# Shaping a minibinder for a DUF3885 protein

The target is a bacterial DUF3885 domain-containing protein, possibly just one domain of it. Its binding site spans a strand, neighboring loops and short stretches of helix.

Target sequence: MKEDRQRWQKFYGSAPPVAHLLRNEIPDRWLRIHSLAETKRYPQTLDEYSILLSRHNTVATEVLGVQTRCKLFVSQYGEHPQSGIDTQDVPQLEDLTFTFFNSLVDPTEPEKRIMNIWCAPVLWSSGQFDNLIKAVADDNAPFILFASLLTGEVYHPYDGGADIFVTSSKRQSELKQQFWEWLSKSPSGL

Starting binder, 65 residues: MKRYPKLNVDADDYDPDDPDDPGEMYIQLPGGYEYVPDDPEAVLSDPEAFLEALDEAEEWAEENA

All structures and outcomes here are computed predictions, untested by experiment. Edits always refer to the binder, and each round is built on and compared with the best design so far.

## The first strand and the helices

Round 1: what does Val9Gly + Leu54Asn + Asp55Tyr do? The original residues respectively rest on target Phe100, meet Val105 and graze Lys112.

Prediction: The variant ranks far lower, with no reliable placement on the target. Losing hydrophobic side chains is a plausible cause.

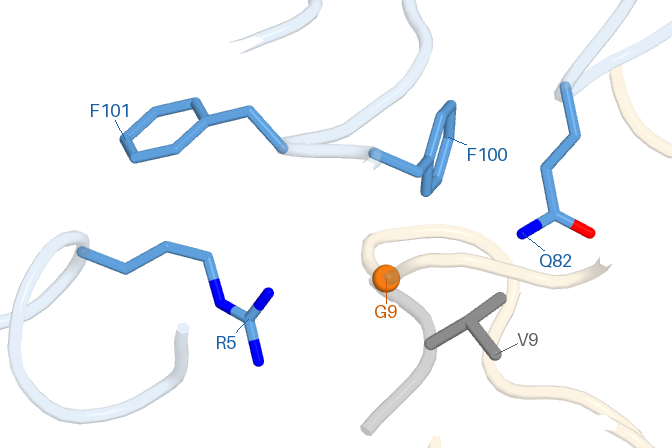
Val9Gly overlaid on the earlier pose near target Phe100, with the old side chain gray, the new orange and target residues blue. Throughout, dashed lines are the polar contacts of just the one model drawn; the description keeps to bonds found in a majority of the models.

Round 2: how does Val43Ala + Leu44Phe fare? Both first-helix residues brush target Pro81, and binder Leu44 also skims target His80 and Gln82.

Prediction: It is predicted to bind far worse. No clear binding mode emerges, which such light contacts do not explain.

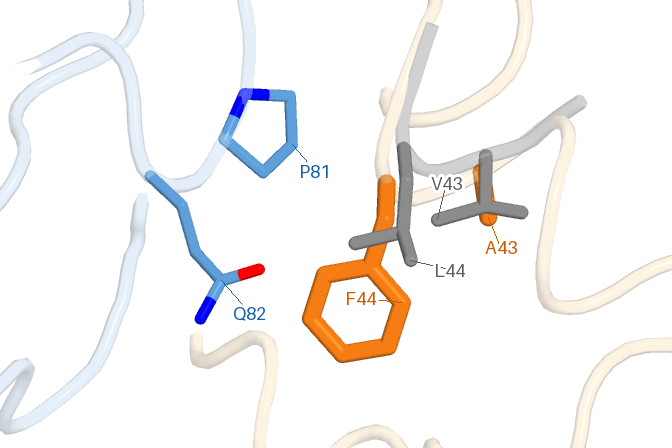
Val43Ala and Leu44Phe overlaid on the earlier pose beside target Pro81 and Gln82.

Round 3: what about Ala11Leu + Leu44Trp? Binder Ala11, in the first strand, has no steady partner, while Leu44 grazes the target around Pro81.

Prediction: The pair is computed to be strongly unfavorable. Docking becomes uncertain, perhaps from added bulk.

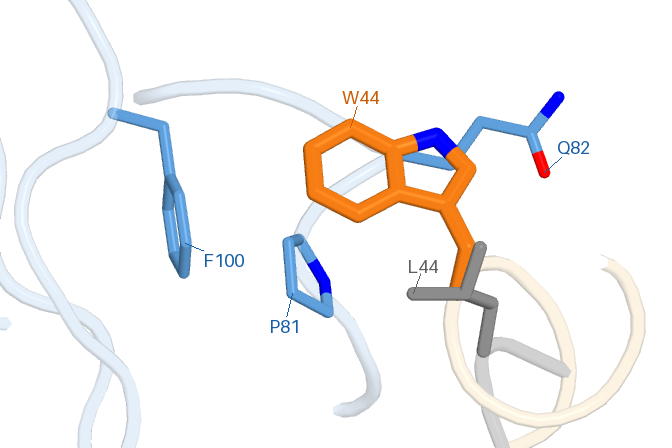
Leu44Trp beside target Pro81, Gln82 and Phe100.

Round 4: what follows from Val9Phe + Phe50Gly? The valine meets target Phe100, and the second-helix phenylalanine nestles against target Pro81, Ser103, Leu104 and Ile114.

Prediction: This underperforms badly in silico and has no dependable pose. Glycine may empty a hydrophobic patch and weaken the helix, though neither edit is isolated.

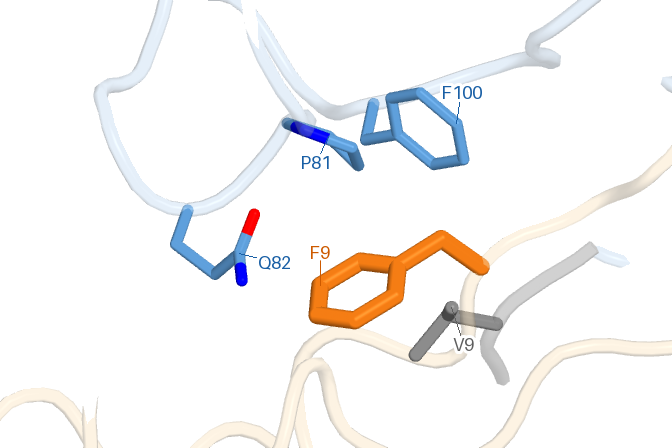
Val9Phe near target Pro81, Gln82 and Phe100.

## The second strand and the rim

Round 5: where does Asp12Glu + Gln28Tyr land? The aspartate skims target Thr99, and the second-strand glutamine hydrogen-bonds to target Gln9.

Prediction: It ranks much lower. The interface is unresolved, possibly because tyrosine cannot reproduce that bond.

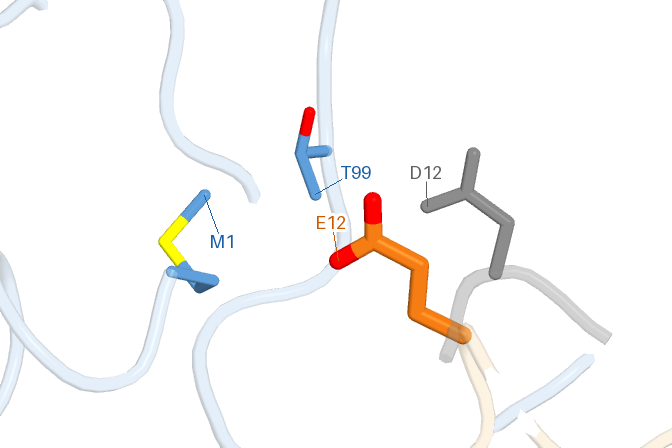
Asp12Glu near target Met1 and Thr99.

Round 6: what happens with Tyr26Arg + Asp46Trp + Pro47Met? The tyrosine brushes target Arg5, the aspartate His80, and the proline Glu79, His80 and Ile114.

Prediction: Binding is predicted to be much worse, without a settled arrangement. Charge repulsion near target Arg5 or a disturbed start to the binder's second helix could contribute.

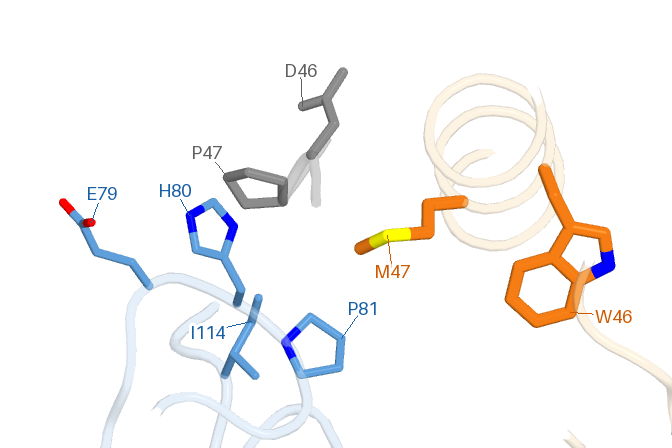
Asp46Trp and Pro47Met overlaid on the earlier pose near target Glu79, His80 and Ile114.

## The N-terminal loop and the first helix

Round 7: how does Met1Arg + Tyr4Phe + Ser45Ala compare? The methionine touches target Glu25. The tyrosine hydrogen-bonds to that glutamate and covers target Ser14, Ala15, Pro16, Leu21 and Pro107, while the serine's backbone bonds to target His80.

Prediction: The set is computed to be highly unfavorable, leaving the binder's position unclear. Losing the tyrosine hydroxyl may matter.

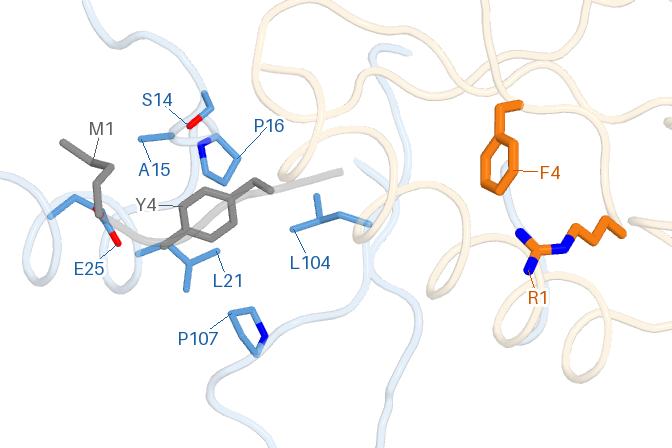
Met1Arg and Tyr4Phe overlaid on the earlier pose near target Leu21, Glu25 and Pro107.

Round 8: what does Leu7Val + Ala11Ile + Val43Ile change? The leucine touches target Pro81 and pairs backbones with target Ser103. The alanine lacks a steady contact, and the valine grazes target Pro81.

Prediction: The design ranks far lower, with no trustworthy pose. Altered side-chain branching might disturb the backbone pairing.

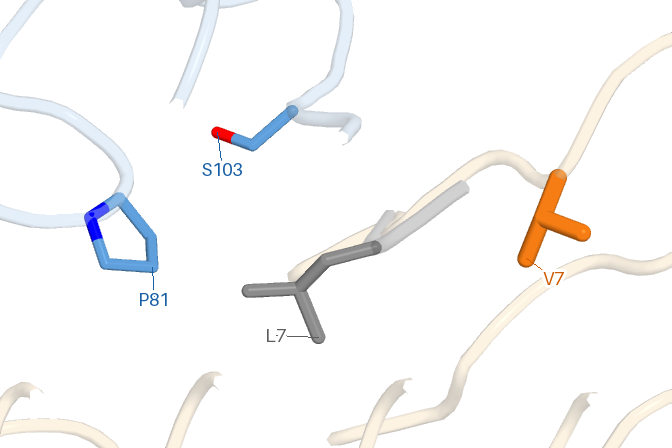
Leu7Val overlaid on the earlier pose beside target Pro81 and Ser103.

Round 9: what about Lys6Tyr + Leu44Phe? The lysine bonds to target Ser14's backbone and lies against Asn102, while the leucine skims target His80 through Gln82.

Prediction: It underperforms heavily in silico and docks ambiguously. A ring at binder position 44 is a recurring suspect, but is never tested alone.

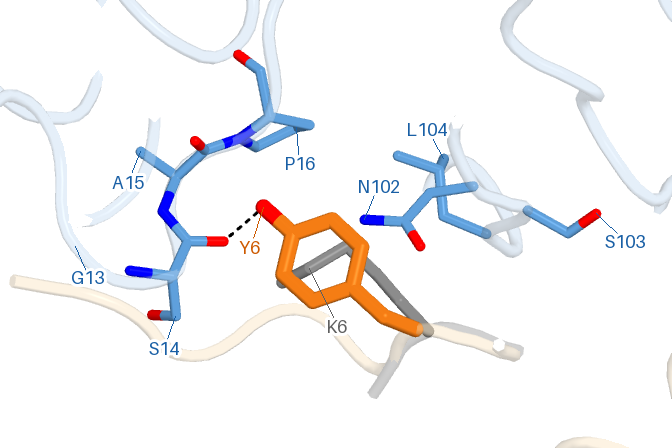
Lys6Tyr near target Ser14, Pro16 and Asn102.

Round 10: how does Leu44His + Asp46Glu + Phe50Leu fare? The leucine and aspartate brush target His80, and the phenylalanine covers the target patch around Leu104 and Ile114.

Prediction: It is predicted to bind far worse, with no credible placement. Leucine may underfill the patch, or histidine may fit poorly.

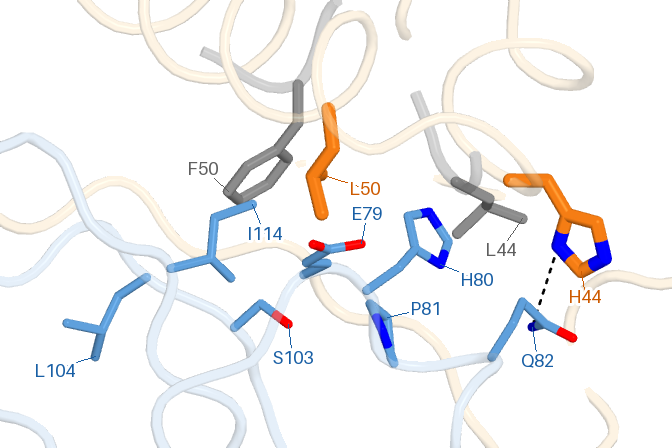
Leu44His and Phe50Leu near target Pro81, Gln82, Leu104 and Ile114.

Round 11: what follows from Lys2Leu + Leu44Met + Asp46Glu? The lysine touches target Pro107 and bonds through its backbone to target Glu25. The other two sit lightly against target His80, the leucine also grazing Pro81 and Gln82.

Prediction: The design ranks higher, and all three edits are kept. Binder Leu2 retains target Pro107 but loses the hydrogen bond, Met44 settles against target Gln82, and binder Glu46 has no steady partner. Flexible, unbranched methionine may fit where leucine and rings struggle, though its contribution is not isolated.

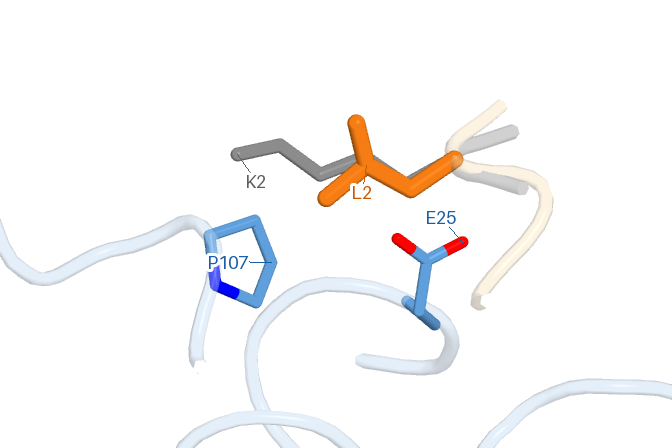
Lys2Leu beside target Glu25 and Pro107.

## Around target Arg5 and Pro16

Round 12: what does Arg3Lys + Asp10Ala do? The loop arginine grazes target Ser14, and the first-strand aspartate forms a salt bridge with target Arg5.

Prediction: The pair is computed to be favorable and carries forward. Binder Ala10 rests against target Arg5, and binder Lys3 brushes target Lys112.

The pose also shifts. Binder Lys6 gains a salt bridge to target Glu25, while binder Asn8 and Val9 gain hydrogen bonds to target Ser14 and Asn102, respectively. Binder Leu2 leaves target Pro107, and binder Tyr4 leaves target Ser14 and Ala15. Giving up the original salt bridge may let the strand seat itself better.

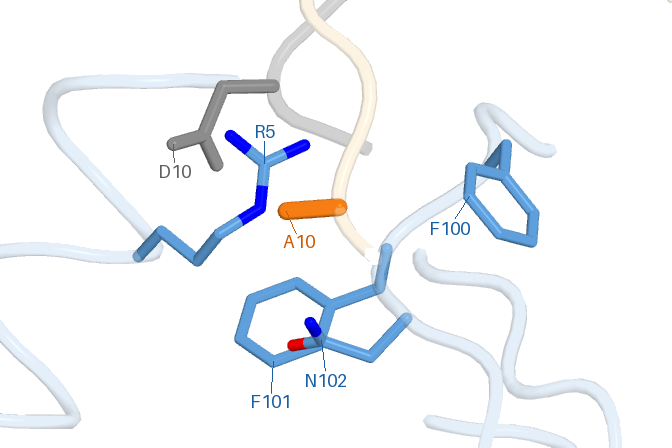
Asp10Ala near target Arg5 and Asn102, with the old binder overlaid on the new pose.

Round 13: where does Lys6Phe + Tyr14Phe + Tyr26Phe land? The lysine now touches target Ser14 and pairs with Glu25. Binder loop residue Tyr14 meets target Pro81 and Phe100 and bonds to Gln82's backbone, while binder Tyr26 skims target Arg5.

Prediction: It outperforms the best design so far in silico, and the edits stay. Binder Phe6 spreads across target Ser14, Ala15, Pro16, Leu21, Glu25 and Pro107, the patch binder Tyr4 originally covered. That largely nonpolar surface plausibly prefers a ring, although the three edits share the credit.

Binder Phe14 lies against target Pro81, Gln82 and Phe100, and binder Phe26 still only grazes target Arg5. Elsewhere, binder Pro16 and Asp18 gain backbone bonds to target Gln82, and binder Pro5 reaches target Pro107. Binder Val9 loses its bond to target Asn102, and binder Pro47 leaves target Glu79.

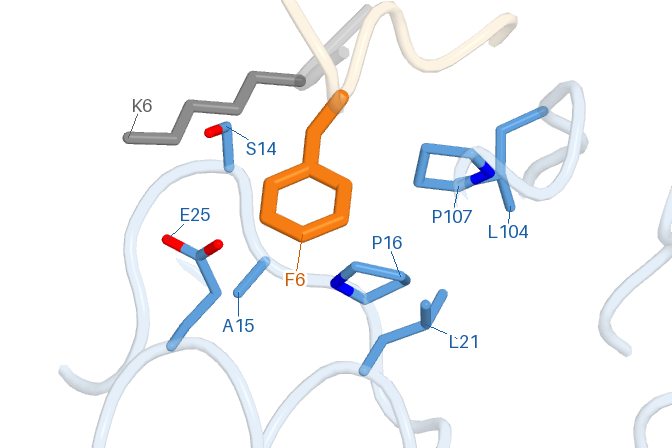
Lys6Phe among target Pro16, Leu21, Glu25 and Pro107.

## The second helix and the hydrophobic patches

Round 14: what happens with Phe6Leu + Leu51Val + Leu54Lys? The phenylalanine covers the target's Pro16 patch, and the leucines meet target Lys112 and Val105, respectively.

Prediction: Modelled binding is far worse, with no convincing pose. Smaller side chains and a charge facing valine could each erode packing.

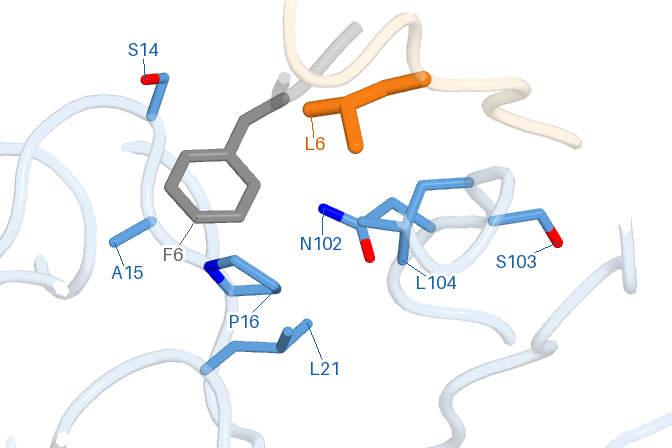
Phe6Leu overlaid on the earlier pose near target Ser14, Pro16 and Leu21.

Round 15: how does Pro16His + Met44His + Leu54Tyr compare? The binder's loop proline touches target Gln82, Gly84 and Trp118, and its methionine now meets target Pro81 and Phe100. Both bond through their backbones to target Gln82. The leucine rests on target Val105.

Prediction: The variant ranks far lower. Binder His16 moves to target Thr99 and Phe100, binder His44 touches and bonds to target Gln82, and binder Tyr54 meets target Leu104 and Val105. Binder Asp55 gains a salt bridge to target Lys112, but binder Pro5, Phe14 and Asp18 lose their holds on target Pro107, Pro81 and Gln82, respectively. Disruption around Gln82 probably outweighs the gains.

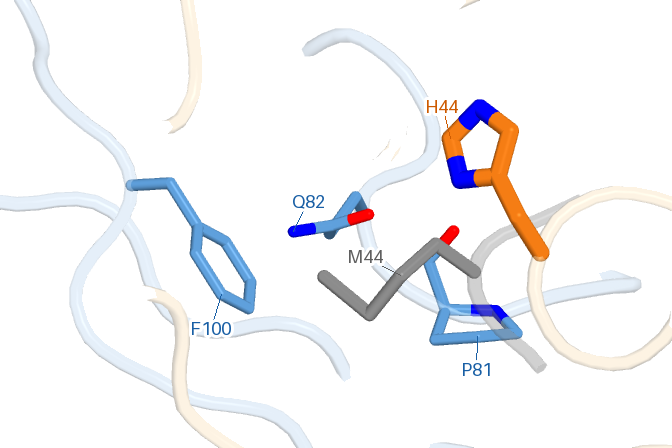
Met44His beside target Pro81, Gln82 and Phe100.

Round 16: what about Phe50Trp + Leu54Ile? The phenylalanine sits against target Pro81, Ser103, Leu104 and Ile114, and the leucine against target Val105.

Prediction: It underperforms sharply in silico, and its placement is unreliable. Both replacements remain hydrophobic, suggesting that shape matters too.

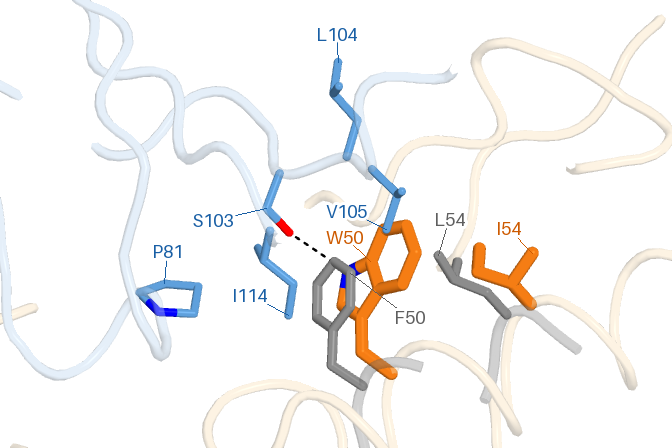
Phe50Trp and Leu54Ile near target Leu104, Val105 and Ile114.

## What this target wants from a binder

The overall best comes from round 13 and ranks far higher than the start. It carries Lys2Leu + Arg3Lys + Lys6Phe + Asp10Ala + Tyr14Phe + Tyr26Phe + Leu44Met + Asp46Glu.

Final binder: MLKYPFLNVAADDFDPDDPDDPGEMFIQLPGGYEYVPDDPEAVMSEPEAFLEALDEAEEWAEENA

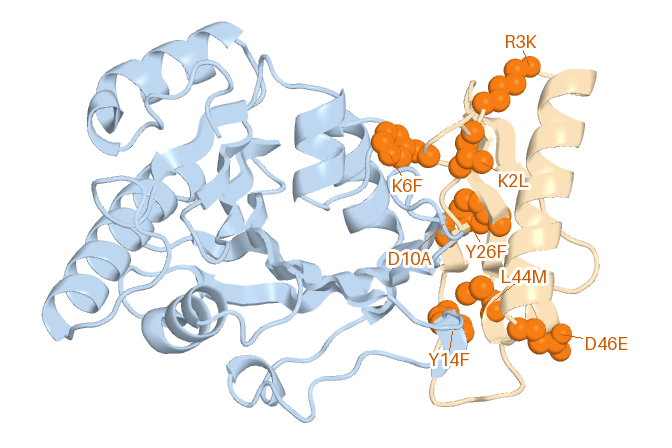
The final complex, with the target pale blue, the binder pale orange and changed side chains as orange spheres.

The predictions favor phenylalanine at binder positions 6, 14 and 50, facing the target patches around Pro16, Phe100 and Leu104, respectively. The preference at position 6 may depend on the shifted pose, since an earlier variant with tyrosine there ranks far lower. They also favor small alanine at binder position 10, flexible methionine at 44, and leucines at 51 and 54.

Much of the polar interface uses the binder's backbone: Val9 pairs with target Ser103, and binder Pro16, Asp18 and Met44 hold target Gln82. Binder Asn8 and Gln28 add hydrogen bonds, and Asp12 forms a salt bridge with target Arg5.

Because edits come in groups, individual preferences remain inferences. Still, the predictions argue against rings at binder position 44, resizing Phe50, replacing Leu54, and disturbing the backbone contacts around target Gln82.